# Fitting a nanobody to an MPN domain

A histidine on a helix sits at the heart of this site on an MPN domain-containing protein from Alphaproteobacteria, with a proline, several arginines and hydrophobic strand residues nearby. All structures and outcomes here are computed rather than measured, so real binding may differ.

Target sequence: MRSPALRQVVPNADPREAHVAAMIDHLRRHLIAAQDRDERFHAIFLDRRNAYLGDAGFGTGCGPSLSLRMRELFARALELGTAGIVVAHNHPSGHCRPSQIDIAATRRLQAVGAALDIELLDHLVITREAVFSMRAGGLL

Starting nanobody: QLQLVESGGGLVQAGGSMRLSCAASGSSGFFYSGWHRQAPGKQRELVAAIFVDDTSYDDSVKGRFTISRDNTKNTVYLQMNSLKVEDTAVYYCARLENFLGDEVYWGQGTQVTVSS

Numbering is sequential along each chain, with no antibody scheme. That histidine is target His19, and all three nanobody CDR loops touch it. Each candidate edits the working design, the best nanobody so far.

## 1. What does Val52→Trp + Asp54→Arg do in CDR2?

Predicted affinity is lower, so the starting design stays. Binder Asp54 forms a salt bridge with target Arg29 and a hydrogen bond with target His26. Arginine loses both, pairing with target Asp25 but bringing like charge near Arg29, a plausible penalty. The tryptophan trades target Tyr52 for more helix contact.

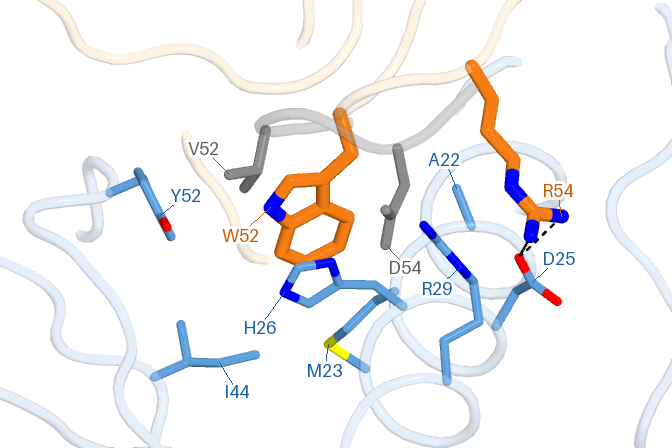
Val52→Trp + Asp54→Arg, with old side chains gray, new ones orange, and target residues including Asp25, His26 and Arg29 blue. These views use one predicted model apiece and draw its polar contacts as dashes; the text follows the consensus of the predictions, so the two can differ.

## 2. How does Phe30→Lys fare in CDR1?

It is predicted to strengthen binding and enters the working design. Both side chains lie against target Tyr52, so the contacts leave the gain unexplained.

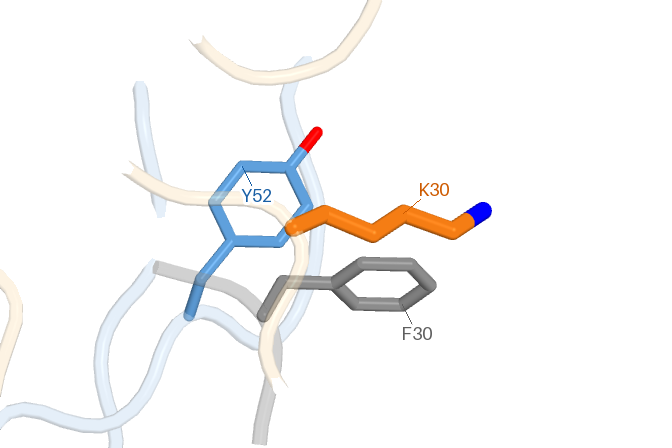
Phe30→Lys beside target Tyr52.

## 3. What happens with Tyr32→Val + Asp54→Asn?

Predicted binding is sharply reduced. Binder Tyr32 normally covers target Pro15, Ala18 and His19. Valine is much smaller, and asparagine lacks the charge to pair with target Arg29. Either could matter, but this candidate cannot be placed reliably on the target.

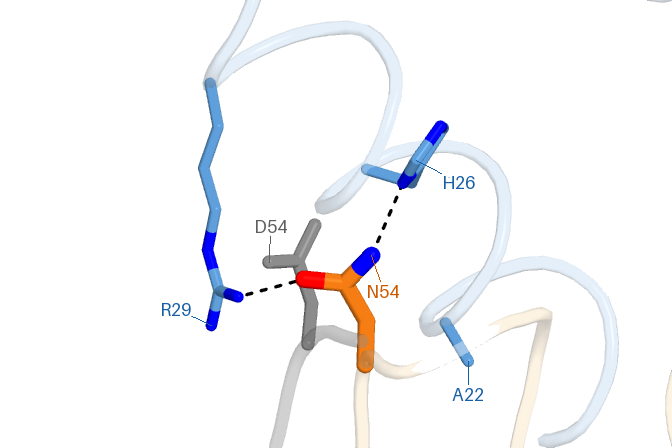
Asp54→Asn with target Ala22, His26 and Arg29.

## 4. How does CDR3 respond to Leu96→Ile + Phe99→Trp?

Predicted affinity is higher, and both edits are kept. Isoleucine adds target Arg16 to its contacts with Pro15 and His19. Tryptophan preserves the backbone hydrogen bonds to target His19 and Asn50 while reaching Val86 and Leu124, and binder Phe31 gains hydrophobic contacts too. Fuller packing may explain the result, though neither edit is tested alone.

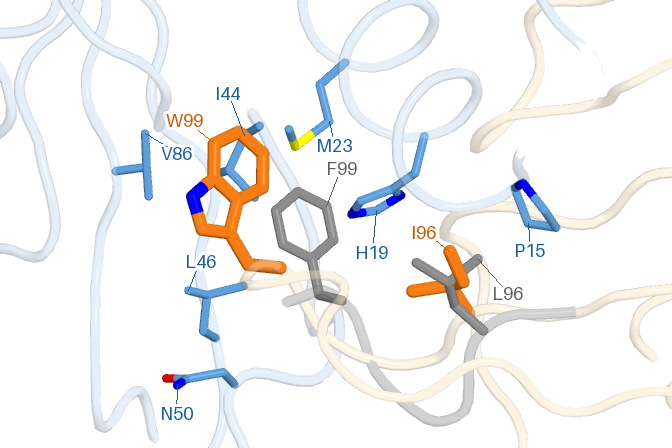
Leu96→Ile + Phe99→Trp among target Pro15, His19, Met23 and Val86.

## 5. What comes of Asn98→Asp + Leu100→Phe?

This candidate outperforms in silico and becomes the working design. Where leucine only grazes target Asn50 and Leu121, phenylalanine rests against them, while aspartate keeps asparagine's contacts. The backbones of binder Gly101 and Asp102 also gain hydrogen bonds to target Arg16, suggesting that the pair seats CDR3 more snugly.

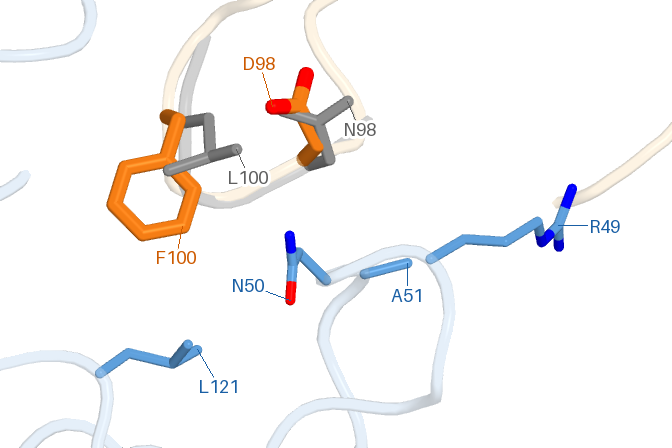
Asn98→Asp + Leu100→Phe near target Arg49, Asn50 and Leu121.

## 6. What about Asp98→Trp + Trp99→Phe?

The pair is predicted to weaken binding greatly. The new tryptophan touches target Arg49, but binder position 99 loses target Leu46 and its backbone hydrogen bond to Asn50. Binder Phe100 leaves that asparagine too, so the loop may be pushed out of register.

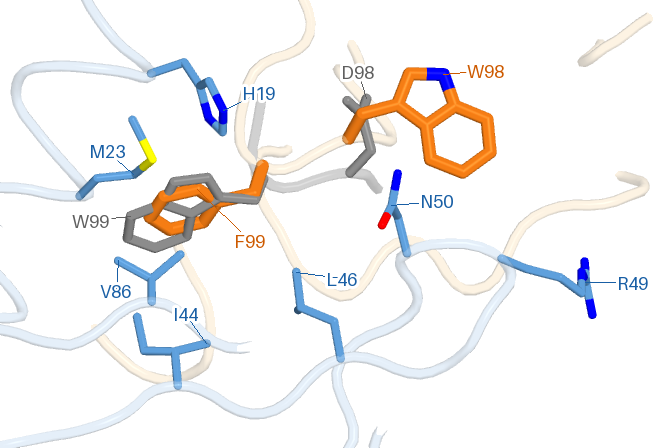
Asp98→Trp + Trp99→Phe with target His19, Leu46, Arg49 and Asn50.

## 7. Where does Phe51→Tyr + Trp99→Phe lead?

Predicted binding is essentially unchanged, and the working design stands. Tyrosine covers the same target residues as binder Phe51: His19, Ala22, Met23 and His26. Phenylalanine at 99 retains tryptophan's current contacts, which hints that Asp98→Trp is the previous candidate's main problem.

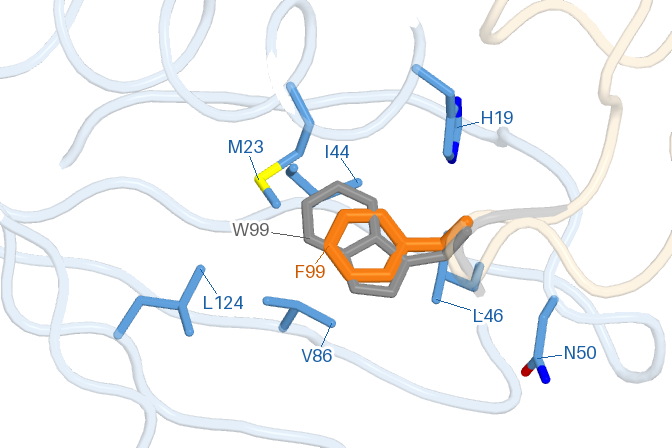
Trp99→Phe among target Met23, Ile44, Leu46 and Val86.

## 8. What is the effect of Gly101→Asp + Val104→Glu?

Predicted affinity is far lower. Both acids form salt bridges with target Arg16, but glutamate gives up valine's packing on that arginine and approaches the negative target Asp14. Repulsion, the cost of stripping water from charges, or losing glycine's flexibility could outweigh the new pairings.

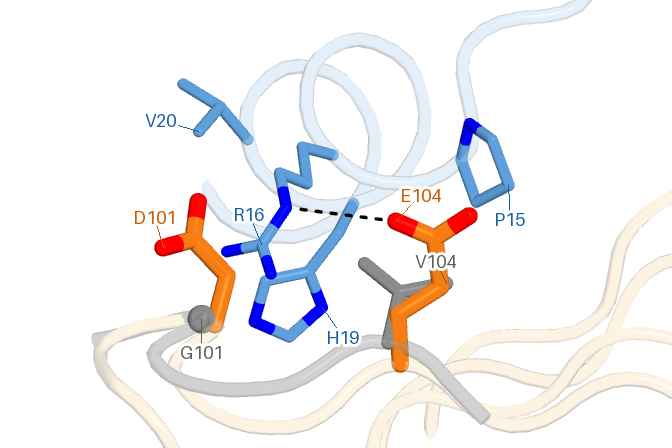
Gly101→Asp + Val104→Glu near target Pro15, Arg16 and His19.

## 9. How does Phe51→Leu compare?

It underperforms in silico. Leucine still meets target Ala22, Met23 and His26 but misses His19, suggesting that hydrophobicity alone cannot replace a broad, flat ring.

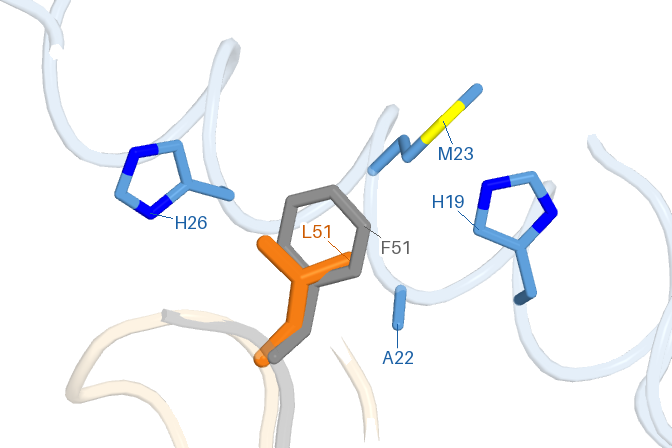
Phe51→Leu against target His19, Ala22, Met23 and His26.

## 10. What does Tyr32→Phe do?

Predicted affinity stays about level, so tyrosine remains. The ring still covers target Pro15, Ala18 and His19, and although binder His36 slips off that proline, the hydroxyl appears dispensable.

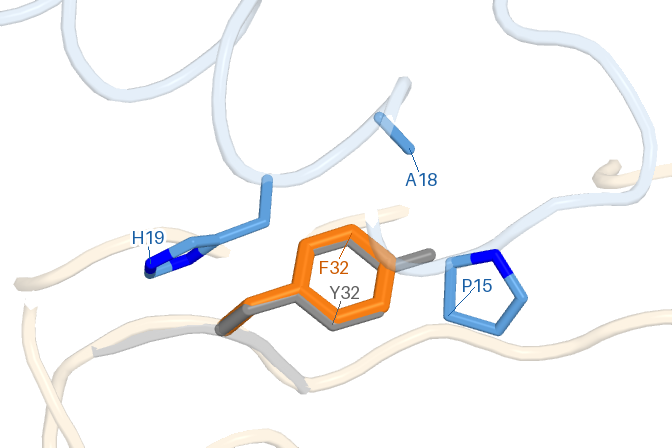
Tyr32→Phe beside target Pro15, Ala18 and His19.

## 11. How does Phe31→Tyr + Phe51→Asn turn out?

Together they are predicted to impair binding severely. Tyrosine gains hydrogen bonds to the backbone of target Asn50 and Tyr52 but leaves the hydrophobic Ile44 and Leu46. Asparagine loses target His19 and His26. The polar gains apparently cannot repay the lost packing.

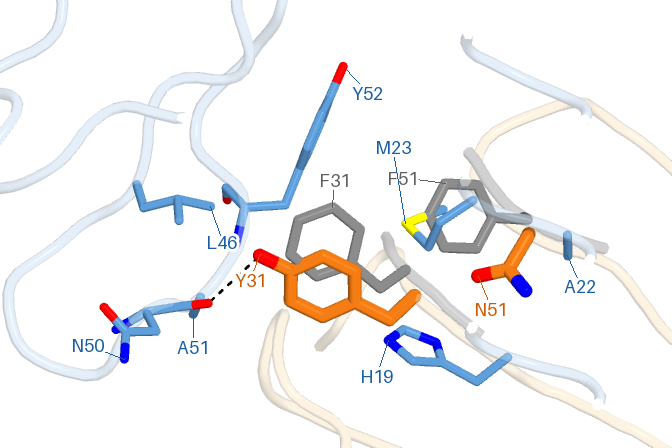
Phe31→Tyr + Phe51→Asn with target His19, Met23, Asn50 and Tyr52.

## 12. What follows from Phe51→Gln?

Predicted binding is greatly reduced. Glutamine hydrogen-bonds to target His19 through both side chain and backbone of that residue, yet gives up the ring's packing on His19 and His26. This single edit suggests that covering the helix matters more here than bonding to it.

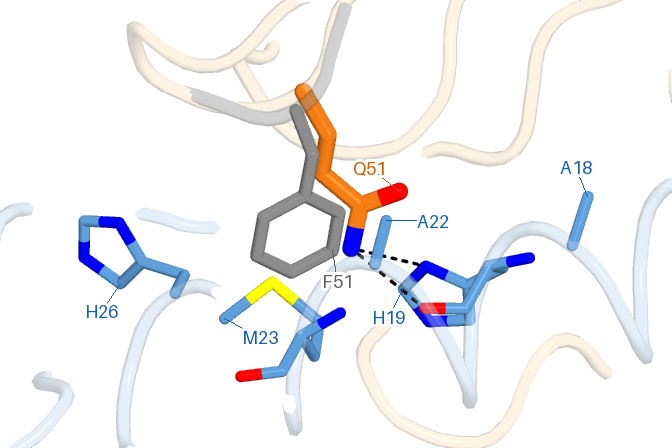
Phe51→Gln facing target His19, Ala22, Met23 and His26.

## 13. How does Gly101→Trp play out?

Predicted affinity is lower. Tryptophan adds packing on target Arg16, His19, Val20 and Met23, but binder Asp98 loses its backbone hydrogen bond to that histidine. The loop may need glycine's small size or flexibility, which would also fit candidate 8.

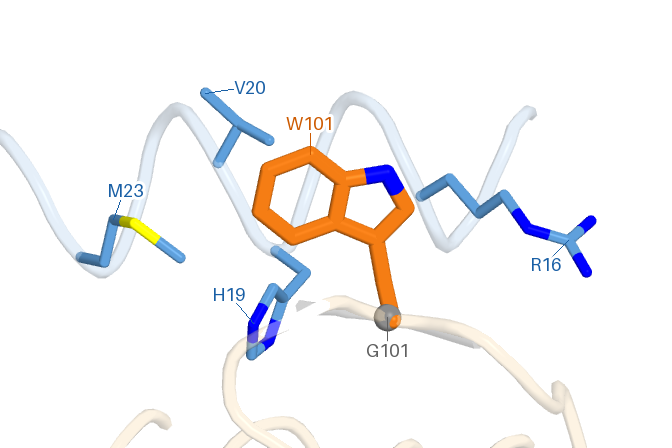
Gly101→Trp with target Arg16, His19, Val20 and Met23.

## 14. What do Tyr32→Arg + Asp58→Pro bring?

The candidate underperforms badly in silico. Arginine loses the ring's contact with target Pro15, and binder Ala94 comes off that proline as well. Binder position 58 makes no stable target contact either way, though proline could distort the backbone, so the blame cannot be divided.

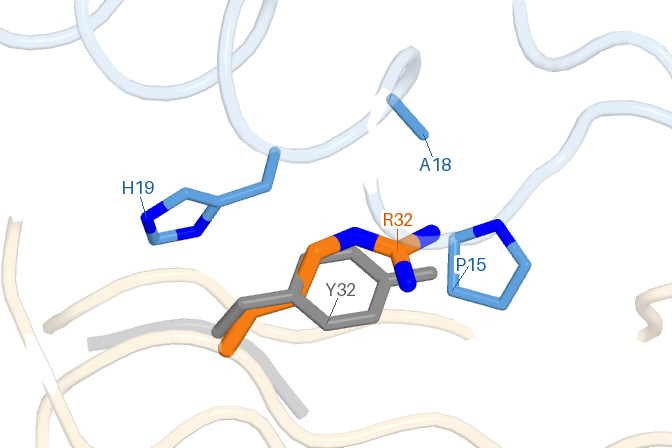
Tyr32→Arg near target Pro15, Ala18 and His19.

## 15. And Tyr32→Phe + Asp58→Glu?

Predicted binding is about the same, and neither edit is adopted. Phenylalanine again preserves the ring's contacts, while glutamate stays off the interface. A salt bridge appears between binder Glu97 and target Arg49, without evident benefit.

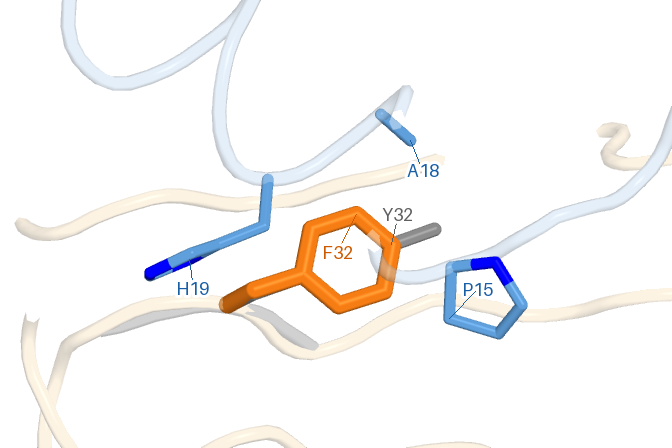
Tyr32→Phe with target Pro15, Ala18 and His19.

## 16. What happens with Asp98→Leu?

The edit is predicted to weaken binding substantially. Leucine adds contacts with target Arg49 and Ala51, but binder Gly101 loses its backbone hydrogen bond to target Arg16. Taken with candidate 6, this suggests that a small polar residue at 98 supports the loop's shape.

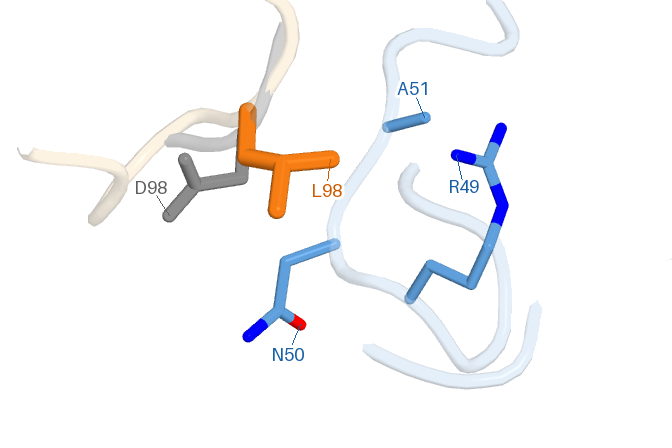
Asp98→Leu beside target Arg49, Asn50 and Ala51.

## 17. How does Phe51→Trp fare?

Predicted affinity hardly moves, so phenylalanine stays. Tryptophan spans the same stretch of helix and adds a hydrogen bond to target His19, while binder Val52 loses target His26. An aromatic ring seems to be what counts.

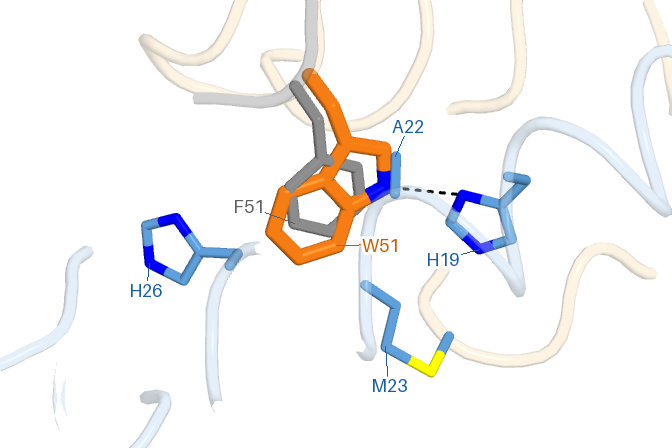
Phe51→Trp against target His19, Ala22, Met23 and His26.

## What does this target want?

The best design is candidate 5, carrying Phe30→Lys + Leu96→Ile + Asn98→Asp + Phe99→Trp + Leu100→Phe. Its predicted affinity is far higher than the starting nanobody's, and its interface is modelled with confidence.

Final sequence: QLQLVESGGGLVQAGGSMRLSCAASGSSGKFYSGWHRQAPGKQRELVAAIFVDDTSYDDSVKGRFTISRDNTKNTVYLQMNSLKVEDTAVYYCARIEDWFGDEVYWGQGTQVTVSS

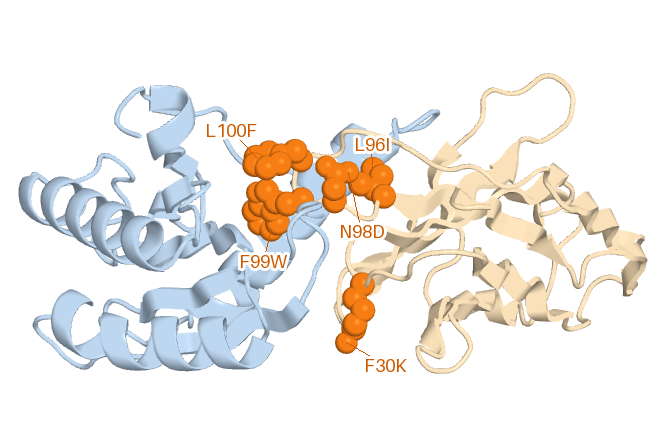
The final complex, with the target pale blue, the binder pale orange, and side chains that differ from the start as orange spheres.

The predictions favor aromatic rings around target His19. Binder position 51 suits phenylalanine, tryptophan or probably tyrosine, spanning the helix to target His26. Position 32 takes tyrosine or phenylalanine against target Pro15, and rings at binder positions 31 and 99 cover the hydrophobic strands.

In CDR3, the favored arrangement combines Ile96, a small polar residue at 98, Phe100, Gly101 and Val104, with backbone hydrogen bonds to target Arg16, His19 and Asn50. Elsewhere, the predictions prefer lysine to phenylalanine at binder position 30 and appear to favor keeping Asp54 opposite target Arg29.

They argue against non-aromatic residues at binder position 51 and probably 32, bulky hydrophobic side chains at 98 or 101, and paired acids at 101 and 104. Extra contacts tend not to raise predicted affinity when they cost ring packing or CDR3's backbone hydrogen bonds.